The target is an ASCH domain-containing protein from Alphaproteobacteria.

Target sequence: MVSCNFKKRFAEPILAGTKAQTIRANRKRHARPGELTHLFTGMRTKYCRRLGVSVCIEATPIRMDLRQGVVFCNDGWIRSQEDLDAFAVRDGFGCWDELVAFWAAEHPGIDEFDGMLIRWQPLVAADPLAIAGAAA

Starting nanobody binder, numbered sequentially along the chain: EVQLLESGGGLVQPGGSLRLSCAASGRTGFIPYMAWFRQAPGKERELVSEIDYFGKTKYADSVKGRFTISRDNSKNTLYLQMNSLKPEDTAVYYCNAITVVDREEIDYWGQGTLVTVSS

Structure prediction before any mutation:
């Protein structure tokens, strides 16, 4: 079991299933495919909110070059504006430029980042007809 | 700008081994793909093996099981271990690095190193 904490802004995209991935710094242990991932905001505070639990479906190395606008991951290059925007949306942003601005604020002076891309099965409502509302 | 310098070529008998190296220098930064190509006399240049930044490899069918590509990202150095060499492996071997500048792919090539497999 692995717990992931998110900023409050990501609660709605995670619950809606439009965000089902996160990019984390390398550490000793990340979620592995098949493991449960518990999703929170405000973890270790009195405002802690559990958004849900889902199965990790991918945990792979990723490198981002924020200066050039290139992402390299297991699936290869992401470098066209269209593909970068789609990647940013899956990470919970409106577009690539918004993701870049967010990273610049959170990690000043870091133009290149090596880490781990973690994807989980998008959260779904407990509806008997199975709602396929999650997007990649 | 990236400069590539190959080394390790030479003359070897069939069944022998050689280890090629390629040192990348200059503004190397992030190099997502590195590869070995070869060109035998009278033939077109062909891919021998490719390796990405995370260590994922591809091999030409003719060298699978005999050649091993590897890279050291901290030194920006590419290697090719060539075992069980055959006369048909005789060629000039070229180091290739592929990066992206302004979202366009840019290829860099070394000058080549000669490998001769002869009895």
């Amino acid at each position: 079991m692995v717990s992931c904490n998110f900023k409050k802004r990501f609660a709605e995209p995670i619950l809606a299933g439009t965000k089902a991935q996160t990019i984390r710094a390398n550490r000793k242990r990340h979620a592995r495919p098949g493991e449960l991932t518990h999703l929170f905001t405000g973890m270790r505070t009195k405002y802690c909110r559990r958004l849900g639990v889902s199965v990790c479906i991918e945990a792979t190395p990723i490198r981002m070059d924020l200066r050039q606008g290139v992402v390299f991951c297991n699936d290869g290059w992401i470098r066209s504006q269209e593909d970068l925007d789609a990647f940013a949306v899956r990470d919970g942003f409106g577009c690539w430029d918004e993701l870049v601005a967010f990273w610049a604020a959170e990690h000043p002076g870091i133009d290149e980042f090596d880490g781990m891309l973690i994807r989980w099965q998008p959260l779904v409502a407990a509806d008997p007809l199975a709602i396929a509302g999650a997007a990649a | 700008e990236v400069q590539l310098l190959e080394s390790g070529g030479g003359l070897v008998q069939p069944g022998g081994s050689l280890r090629l190296s390629c040192a990348a220098s200059g503004r190397t930064g992030f190099i997502p793909y590195m590869a070995w190509f070869r060109q035998a006399p009278g033939k077109e240049r062909e891919l021998v093996s490719e390796i990405d930044y995370f260590g994922k490899t591809k091999y030409a069918d003719s060298v699978k099981g005999r050649f091993t590509i590897s890279r050291d990202n901290s030194k920006n150095t590419l290697y090719l271990q060539m075992n069980s060499l055959k006369p048909e492996d005789t060629a000039v071997y070229y180091c290739n690095a592929i990066t992206v500048v302004d979202r366009e792919e840019i290829d860099y090539w070394g000058q080549g190193t000669l490998v001769t497999v002869s009895s």

All structures and binding outcomes here are computed estimates, and none has been measured.

The binder's Tyr53, in CDR2, hydrogen-bonds to target Arg63 and Asp114 and rests against Arg63 and Phe72. Its Asp102, in CDR3, grazes target Gln68. With Tyr53Arg/Asp102Gly, would the binder be predicted to bind more poorly?

Result: Yes, more poorly, and the starting design stays. The complex cannot be modelled reliably. A positive charge beside target Arg63 may be unwelcome, though glycine could also loosen CDR3.

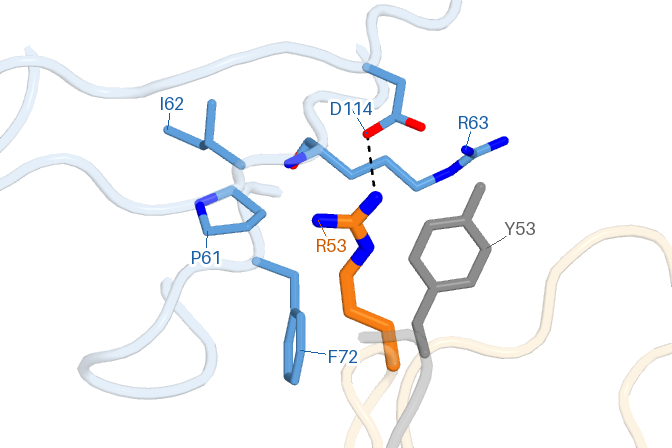
Tyr53Arg near target Arg63, Phe72 and Asp114, with the old side chain gray, the new one orange and target residues blue. Only one of the repeated predictions is pictured each time, with dashes for its possible hydrogen bonds; the discussion ignores those that don't recur across predictions.

In the binder's CDR1, Gly29 has no stable contact, while Pro32 lies against target Phe72 and Trp77. Is Gly29Ser/Pro32Met predicted to be deleterious to binding?

Result: No; it is advantageous in the model and becomes the running best. The Ser29 backbone hydrogen-bonds to target Arg63, and Met32 reaches Arg63 while keeping both aromatic partners. Binder Phe30 trades target Phe72 for Met64 and Asp65, and binder Glu105 loses its salt bridge to target Arg79. Broader CDR1 coverage may outweigh these losses.

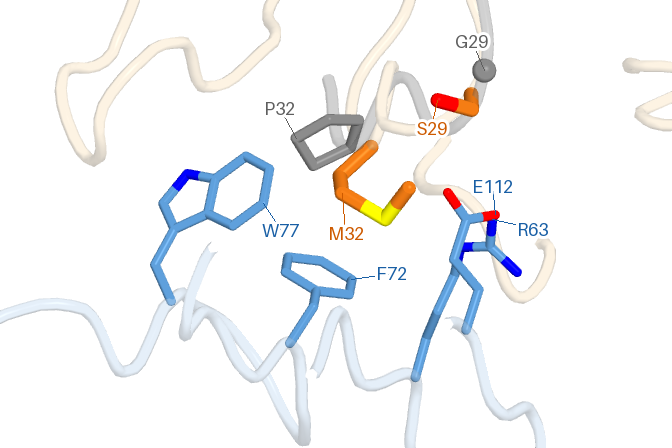
Gly29Ser/Pro32Met near target Arg63, Phe72 and Trp77.

The binder's Met32 touches target Arg63, Phe72 and Trp77, and its Phe54, in CDR2, covers target Pro61, Ile62, Arg63 and Phe72. Is the Met32Phe/Phe54Val variant a poorer predicted binder than the running best?

Result: Yes, far poorer, with no dependable binding position. Valine may be too small to cover that surface, or a rigid ring may fit badly at 32.

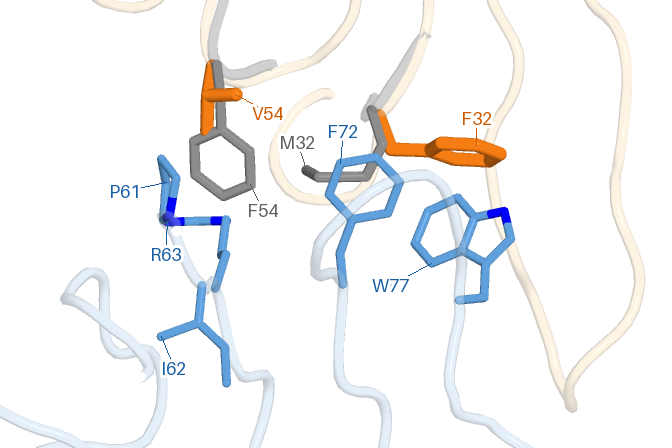
Met32Phe/Phe54Val laid onto the earlier design's pose, near target Pro61, Ile62, Arg63, Phe72 and Trp77.

Met32Leu/Phe54Arg alters the same binder residues, which share target Arg63 and Phe72 as partners. Does the model have it favouring or disfavouring binding?

Result: It strongly disfavours predicted binding, and the docking is uncertain. Leucine is a mild substitution, so suspicion falls on putting a charge on a largely nonpolar patch beside target Arg63, but the two effects are not separated.

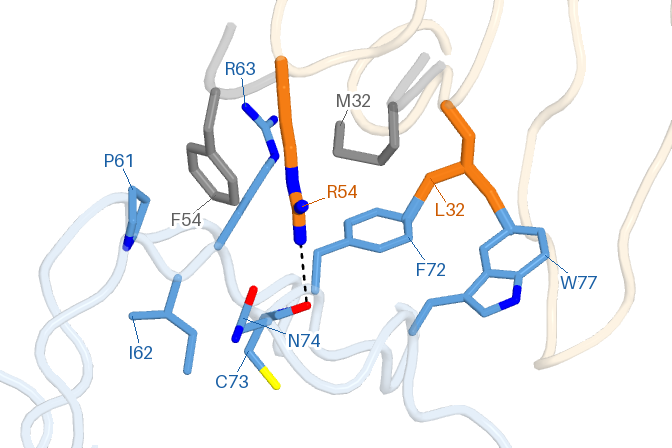
Met32Leu/Phe54Arg near target Pro61, Ile62, Arg63, Phe72 and Trp77.

Suppose Met32Pro alone replaces the binder's methionine against target Arg63, Phe72 and Trp77, with Ser29 retained. Would predicted binding be poorer?

Result: Yes, poorer. Pro32 keeps the aromatic partners but not Arg63. Binder Phe30 returns from target Met64 and Asp65 to Phe72, and binder Val100 leaves target Arg79. In this setting, methionine's reach seems to help.

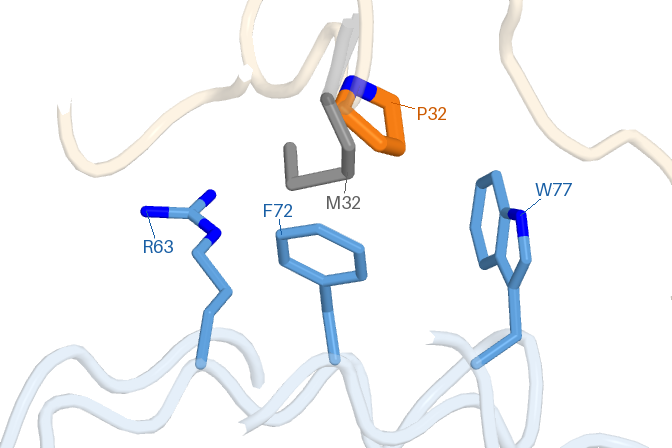
Met32Pro near target Arg63, Phe72 and Trp77.

The binder's Val100, in CDR3, sits against target Trp77 and Arg79, and its Met32 also meets Trp77. Is Met32Pro/Val100Phe expected to be deleterious?

Result: Yes, severely so in the prediction, which yields no trustworthy complex. The drop exceeds that of Met32Pro alone, suggesting that a phenyl ring is too bulky at 100.

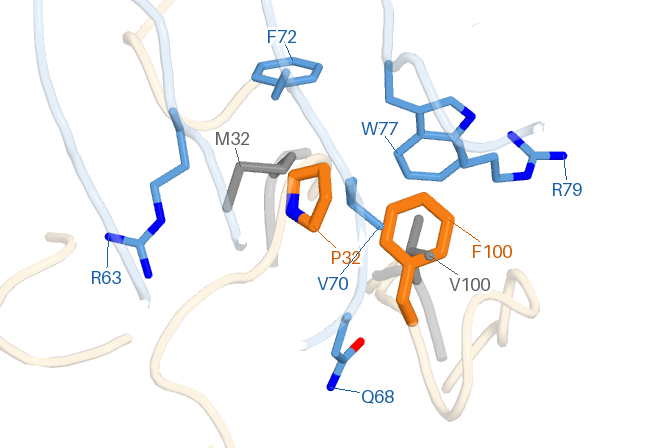
Met32Pro/Val100Phe near target Val70, Phe72, Trp77 and Arg79.

The binder's Tyr33, in CDR1, leans on target Phe72, and its Glu104, in CDR3, forms a salt bridge with target Arg79. Is Tyr33Gly/Glu104Asp a poorer predicted binder than the running best?

Result: Yes, much poorer, and its placement is unresolved. Glycine removes an aromatic surface, and the shorter aspartate may not reach the arginine. Either could be responsible.

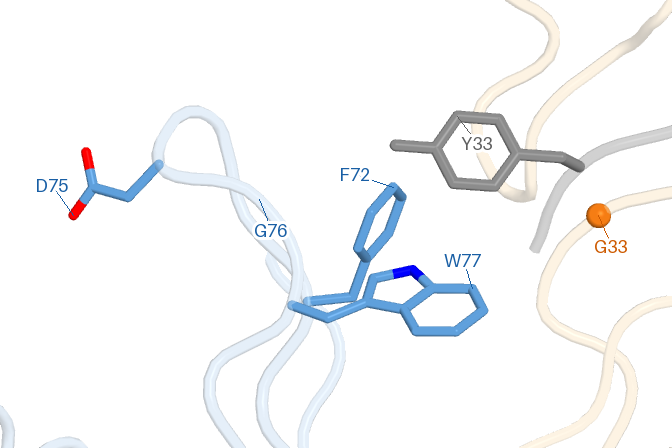
Tyr33Gly near target Phe72, Asp75, Gly76 and Trp77.

The binder's Lys56, in CDR2, has no lasting contact with the target. Does Lys56Pro favour or disfavour computed binding?

Result: It disfavours it. Pro56 makes no lasting contact either, so contacts do not explain the change. Proline might distort the neighbouring loop.

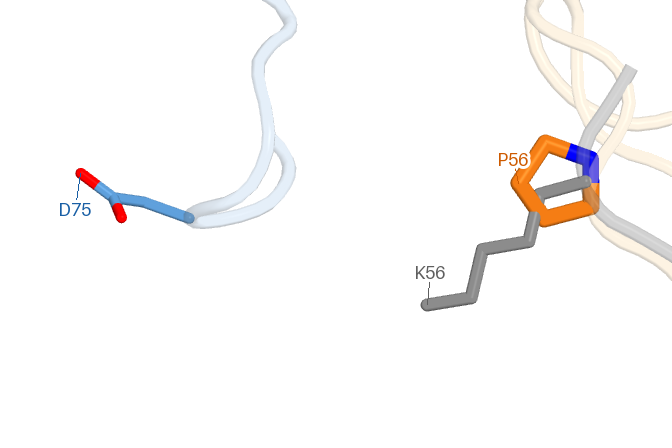
Lys56Pro near target Asp75.

The binder's Met32 spans target Arg63, Phe72 and Trp77, and its Tyr33 adds to the cover on Phe72. With Met32Val/Tyr33Gln, would predicted binding be poorer?

Result: Yes, far poorer, with no credible arrangement on the target. Shortening one side chain and replacing the other's ring with a polar amide probably leaves too little nonpolar surface for the target's aromatics.

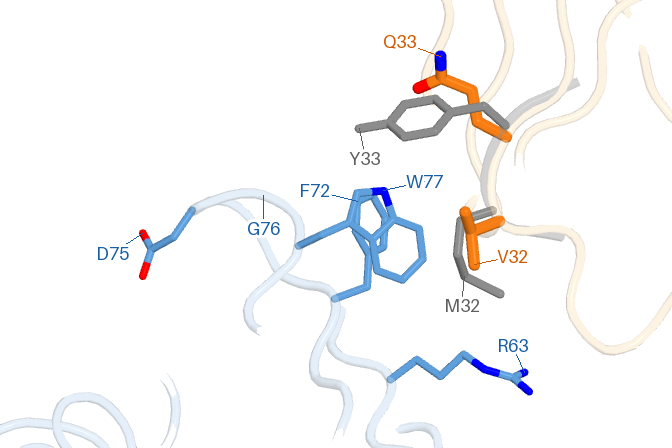
Met32Val/Tyr33Gln near target Arg63, Phe72 and Trp77.

The binder's Arg103, in CDR3, hydrogen-bonds to target Gln81 and the backbones of Gln68 and Gly69. It also lies along target Arg79, bonding to it through its own backbone. Met32 still meets target Arg63, Phe72 and Trp77. Is Met32Phe/Arg103Leu predicted to be deleterious?

Result: Yes, heavily, and the model finds no reliable fit. Leucine cannot supply arginine's side-chain hydrogen bonds, although Phe32 may contribute to the loss.

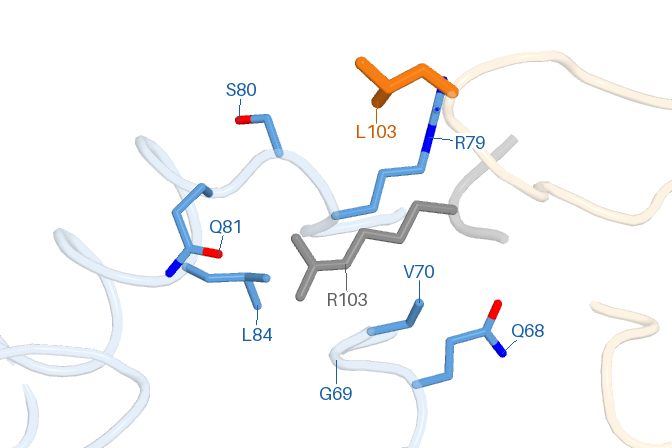
Arg103Leu laid onto the earlier design's pose, near target Gln68, Gly69, Arg79 and Gln81.

The binder's Asp52, in CDR2, touches target Phe72, while its Val100 meets target Trp77 and Arg79. Is Asp52Phe/Val100Ile a poorer predicted binder than the running best?

Result: No, a better one, and both mutations are carried forward. Phe52 lies over target Asp75, Gly76 and Trp77, and Ile100 meets Val70 and Trp77. Binder Phe54, Ile98 and Glu105 pick up target Cys73, Trp77 and Arg79, respectively. Binder Ser29 and Phe30 let go of target Arg63, and Phe30 of Met64. Extra nonpolar surface around Trp77 is a plausible cause, with neither mutation tested alone.

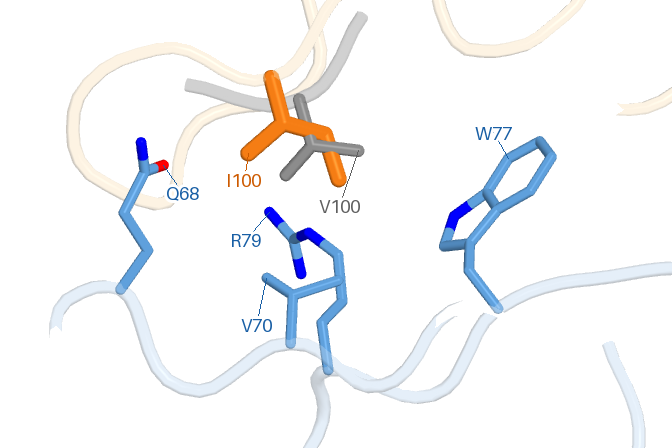
Val100Ile near target Gln68, Val70, Trp77 and Arg79.

The binder's Phe52 now covers target Asp75, Gly76 and Trp77. Does Phe52Lys favour or disfavour predicted binding?

Result: It disfavours it. Lys52 touches target Phe72 and hydrogen-bonds to the Asp75 backbone. Binder Ser29 and Phe30 regain target Arg63, but binder Tyr33, Phe54 and Glu105 lose packing against target Trp77, Cys73 and Arg79, respectively. A flat ring appears to suit this surface better than a flexible, charged chain.

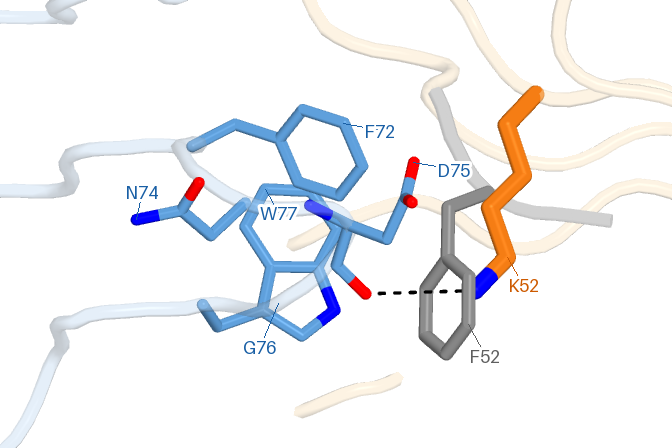
Phe52Lys near target Phe72, Asp75, Gly76 and Trp77.

In the running best, the binder's Tyr33 rests on target Trp77. With Tyr33Arg, would predicted binding be poorer?

Result: Yes, far poorer. Arginine can stack on tryptophan, but Arg33 makes no stable target contact. This single mutation suggests that tyrosine's fit here matters a great deal.

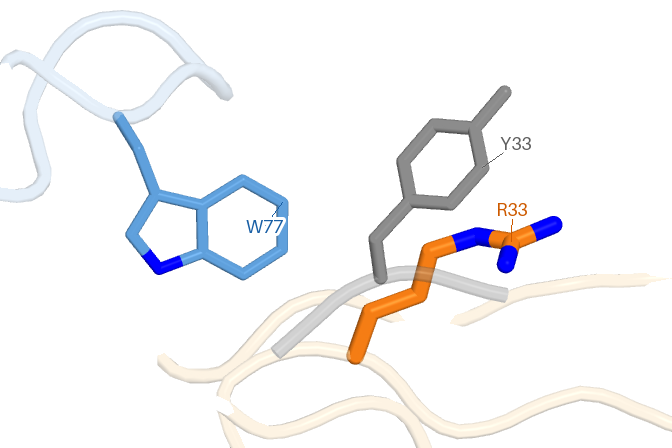
Tyr33Arg near target Trp77.

The binder's Phe54 spans target Pro61, Ile62, Arg63, Phe72 and Cys73. Its Glu105, in CDR3, hydrogen-bonds to target Trp77 and lies against Trp77 and Arg79. Is Phe54Asn/Glu105Asp expected to be deleterious?

Result: Yes, markedly, and the modelled complex is unreliable. Asparagine is small and polar for that patch, while aspartate may fall short of the tryptophan.

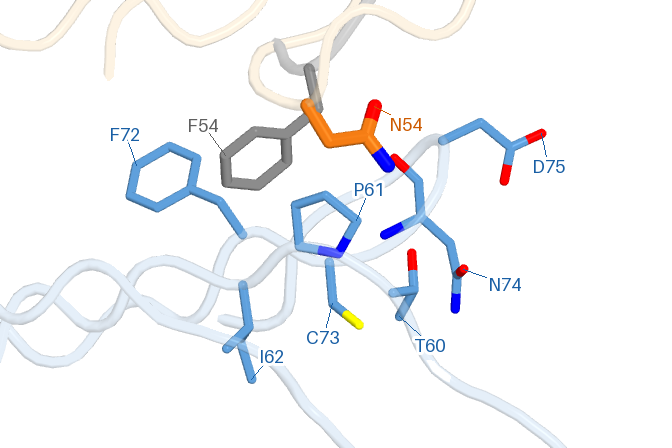
Phe54Asn near target Pro61, Ile62, Phe72 and Cys73.

The binder's Met32 contacts target Phe72 and Trp77, and its Tyr33 contacts Trp77. Is Met32Trp/Tyr33Trp a poorer predicted binder than the running best?

Result: Yes, poorer. Trp32 keeps only Phe72, and Trp33 has no steady partner. Binder Phe30 and Ile100 gain target Arg63 and Phe72, respectively, while binder Tyr53 and Phe54 lose them. Adjacent tryptophans may be too large to settle against Trp77, so being aromatic seems insufficient.

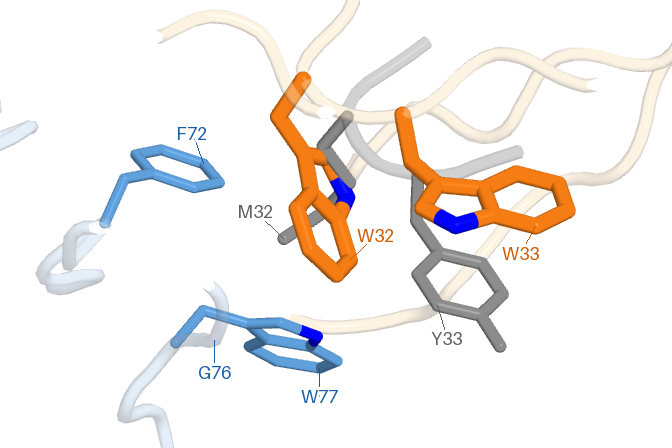
Met32Trp/Tyr33Trp near target Phe72, Gly76 and Trp77.

The binder's Phe54 covers target Pro61 to Arg63, Phe72 and Cys73, and its Arg103 backbone hydrogen-bonds to target Arg79. Does Phe54Ile/Arg103Gln favour or disfavour computed binding?

Result: It greatly disfavours it, leaving the binding position in doubt. Branched isoleucine may not reproduce the ring's broad face. Glutamine could keep a backbone bond, but it is shorter and uncharged and may share the blame.

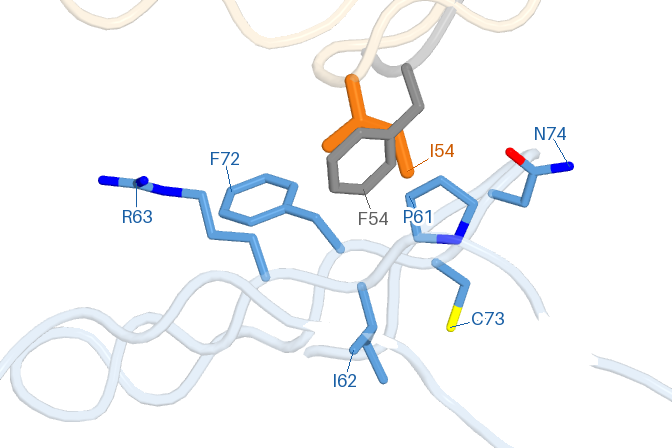
Phe54Ile near target Pro61, Ile62, Arg63, Phe72 and Cys73.

With Phe52 and Ile100 in place, the binder's Met32 touches target Phe72 and Trp77. Suppose Met32Pro were present now. Would predicted binding be poorer?

Result: No, better, and the mutation is kept. Pro32 retains both partners. Binder Phe30 gains target Arg63 and Phe72, and the Ile100 backbone hydrogen-bonds to target Gln68, while binder Tyr53 leaves Arg63 and Phe54 leaves Phe72. The same mutation scored against methionine's reach earlier, when Met32 touched Arg63. Here that contact is already gone, so proline may cost little and help hold the loop in shape.

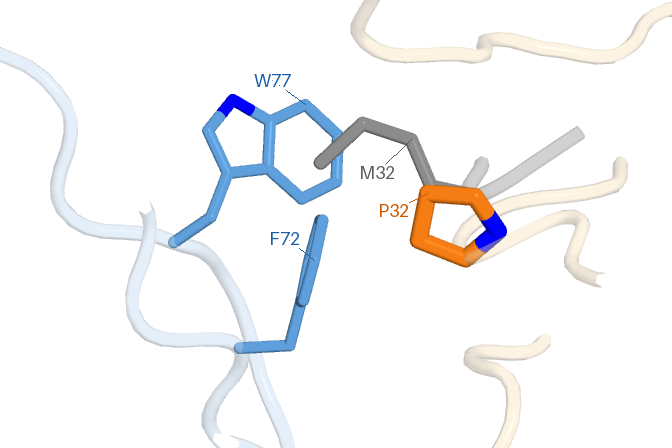
Met32Pro near target Phe72 and Trp77.

This design is the overall best. It differs from the start by Gly29Ser/Asp52Phe/Val100Ile and is predicted to bind far better, with a confidently modelled interface.

Final sequence: EVQLLESGGGLVQPGGSLRLSCAASGRTSFIPYMAWFRQAPGKERELVSEIFYFGKTKYADSVKGRFTISRDNSKNTLYLQMNSLKPEDTAVYYCNAITIVDREEIDYWGQGTLVTVSS

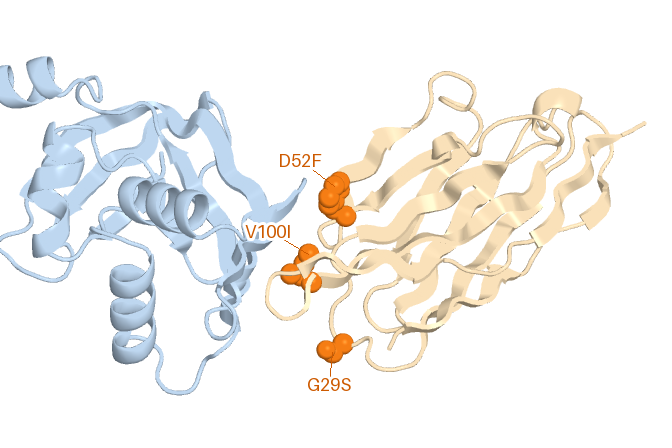
The final complex, with the target pale blue, the binder pale orange and side chains that differ from the start as orange spheres.

The predictions favour close nonpolar cover of target Phe72 and Trp77, supplied by binder Phe30, Pro32, Tyr33, Phe52, Ile98 and Ile100. They favour tyrosine at 33, phenylalanine over lysine at 52, and a medium aliphatic side chain at 100. The choice between proline and methionine at 32 depends on the rest of the interface.

They also support keeping binder Phe54 on target Pro61 to Arg63 and Cys73, binder Arg103 hydrogen-bonded to target Gln68, Gly69 and Gln81, and binder Glu105 against target Trp77 and Arg79. This is less certain, because Phe54, Arg103 and Glu105 were replaced only alongside other mutations.

In the binder, the predictions argue against arginine at 33, proline at 56, phenylalanine at 100 and paired tryptophans at 32 and 33. More tentatively, they discourage positive charge near target Arg63 and shortening the long polar side chains of CDR3.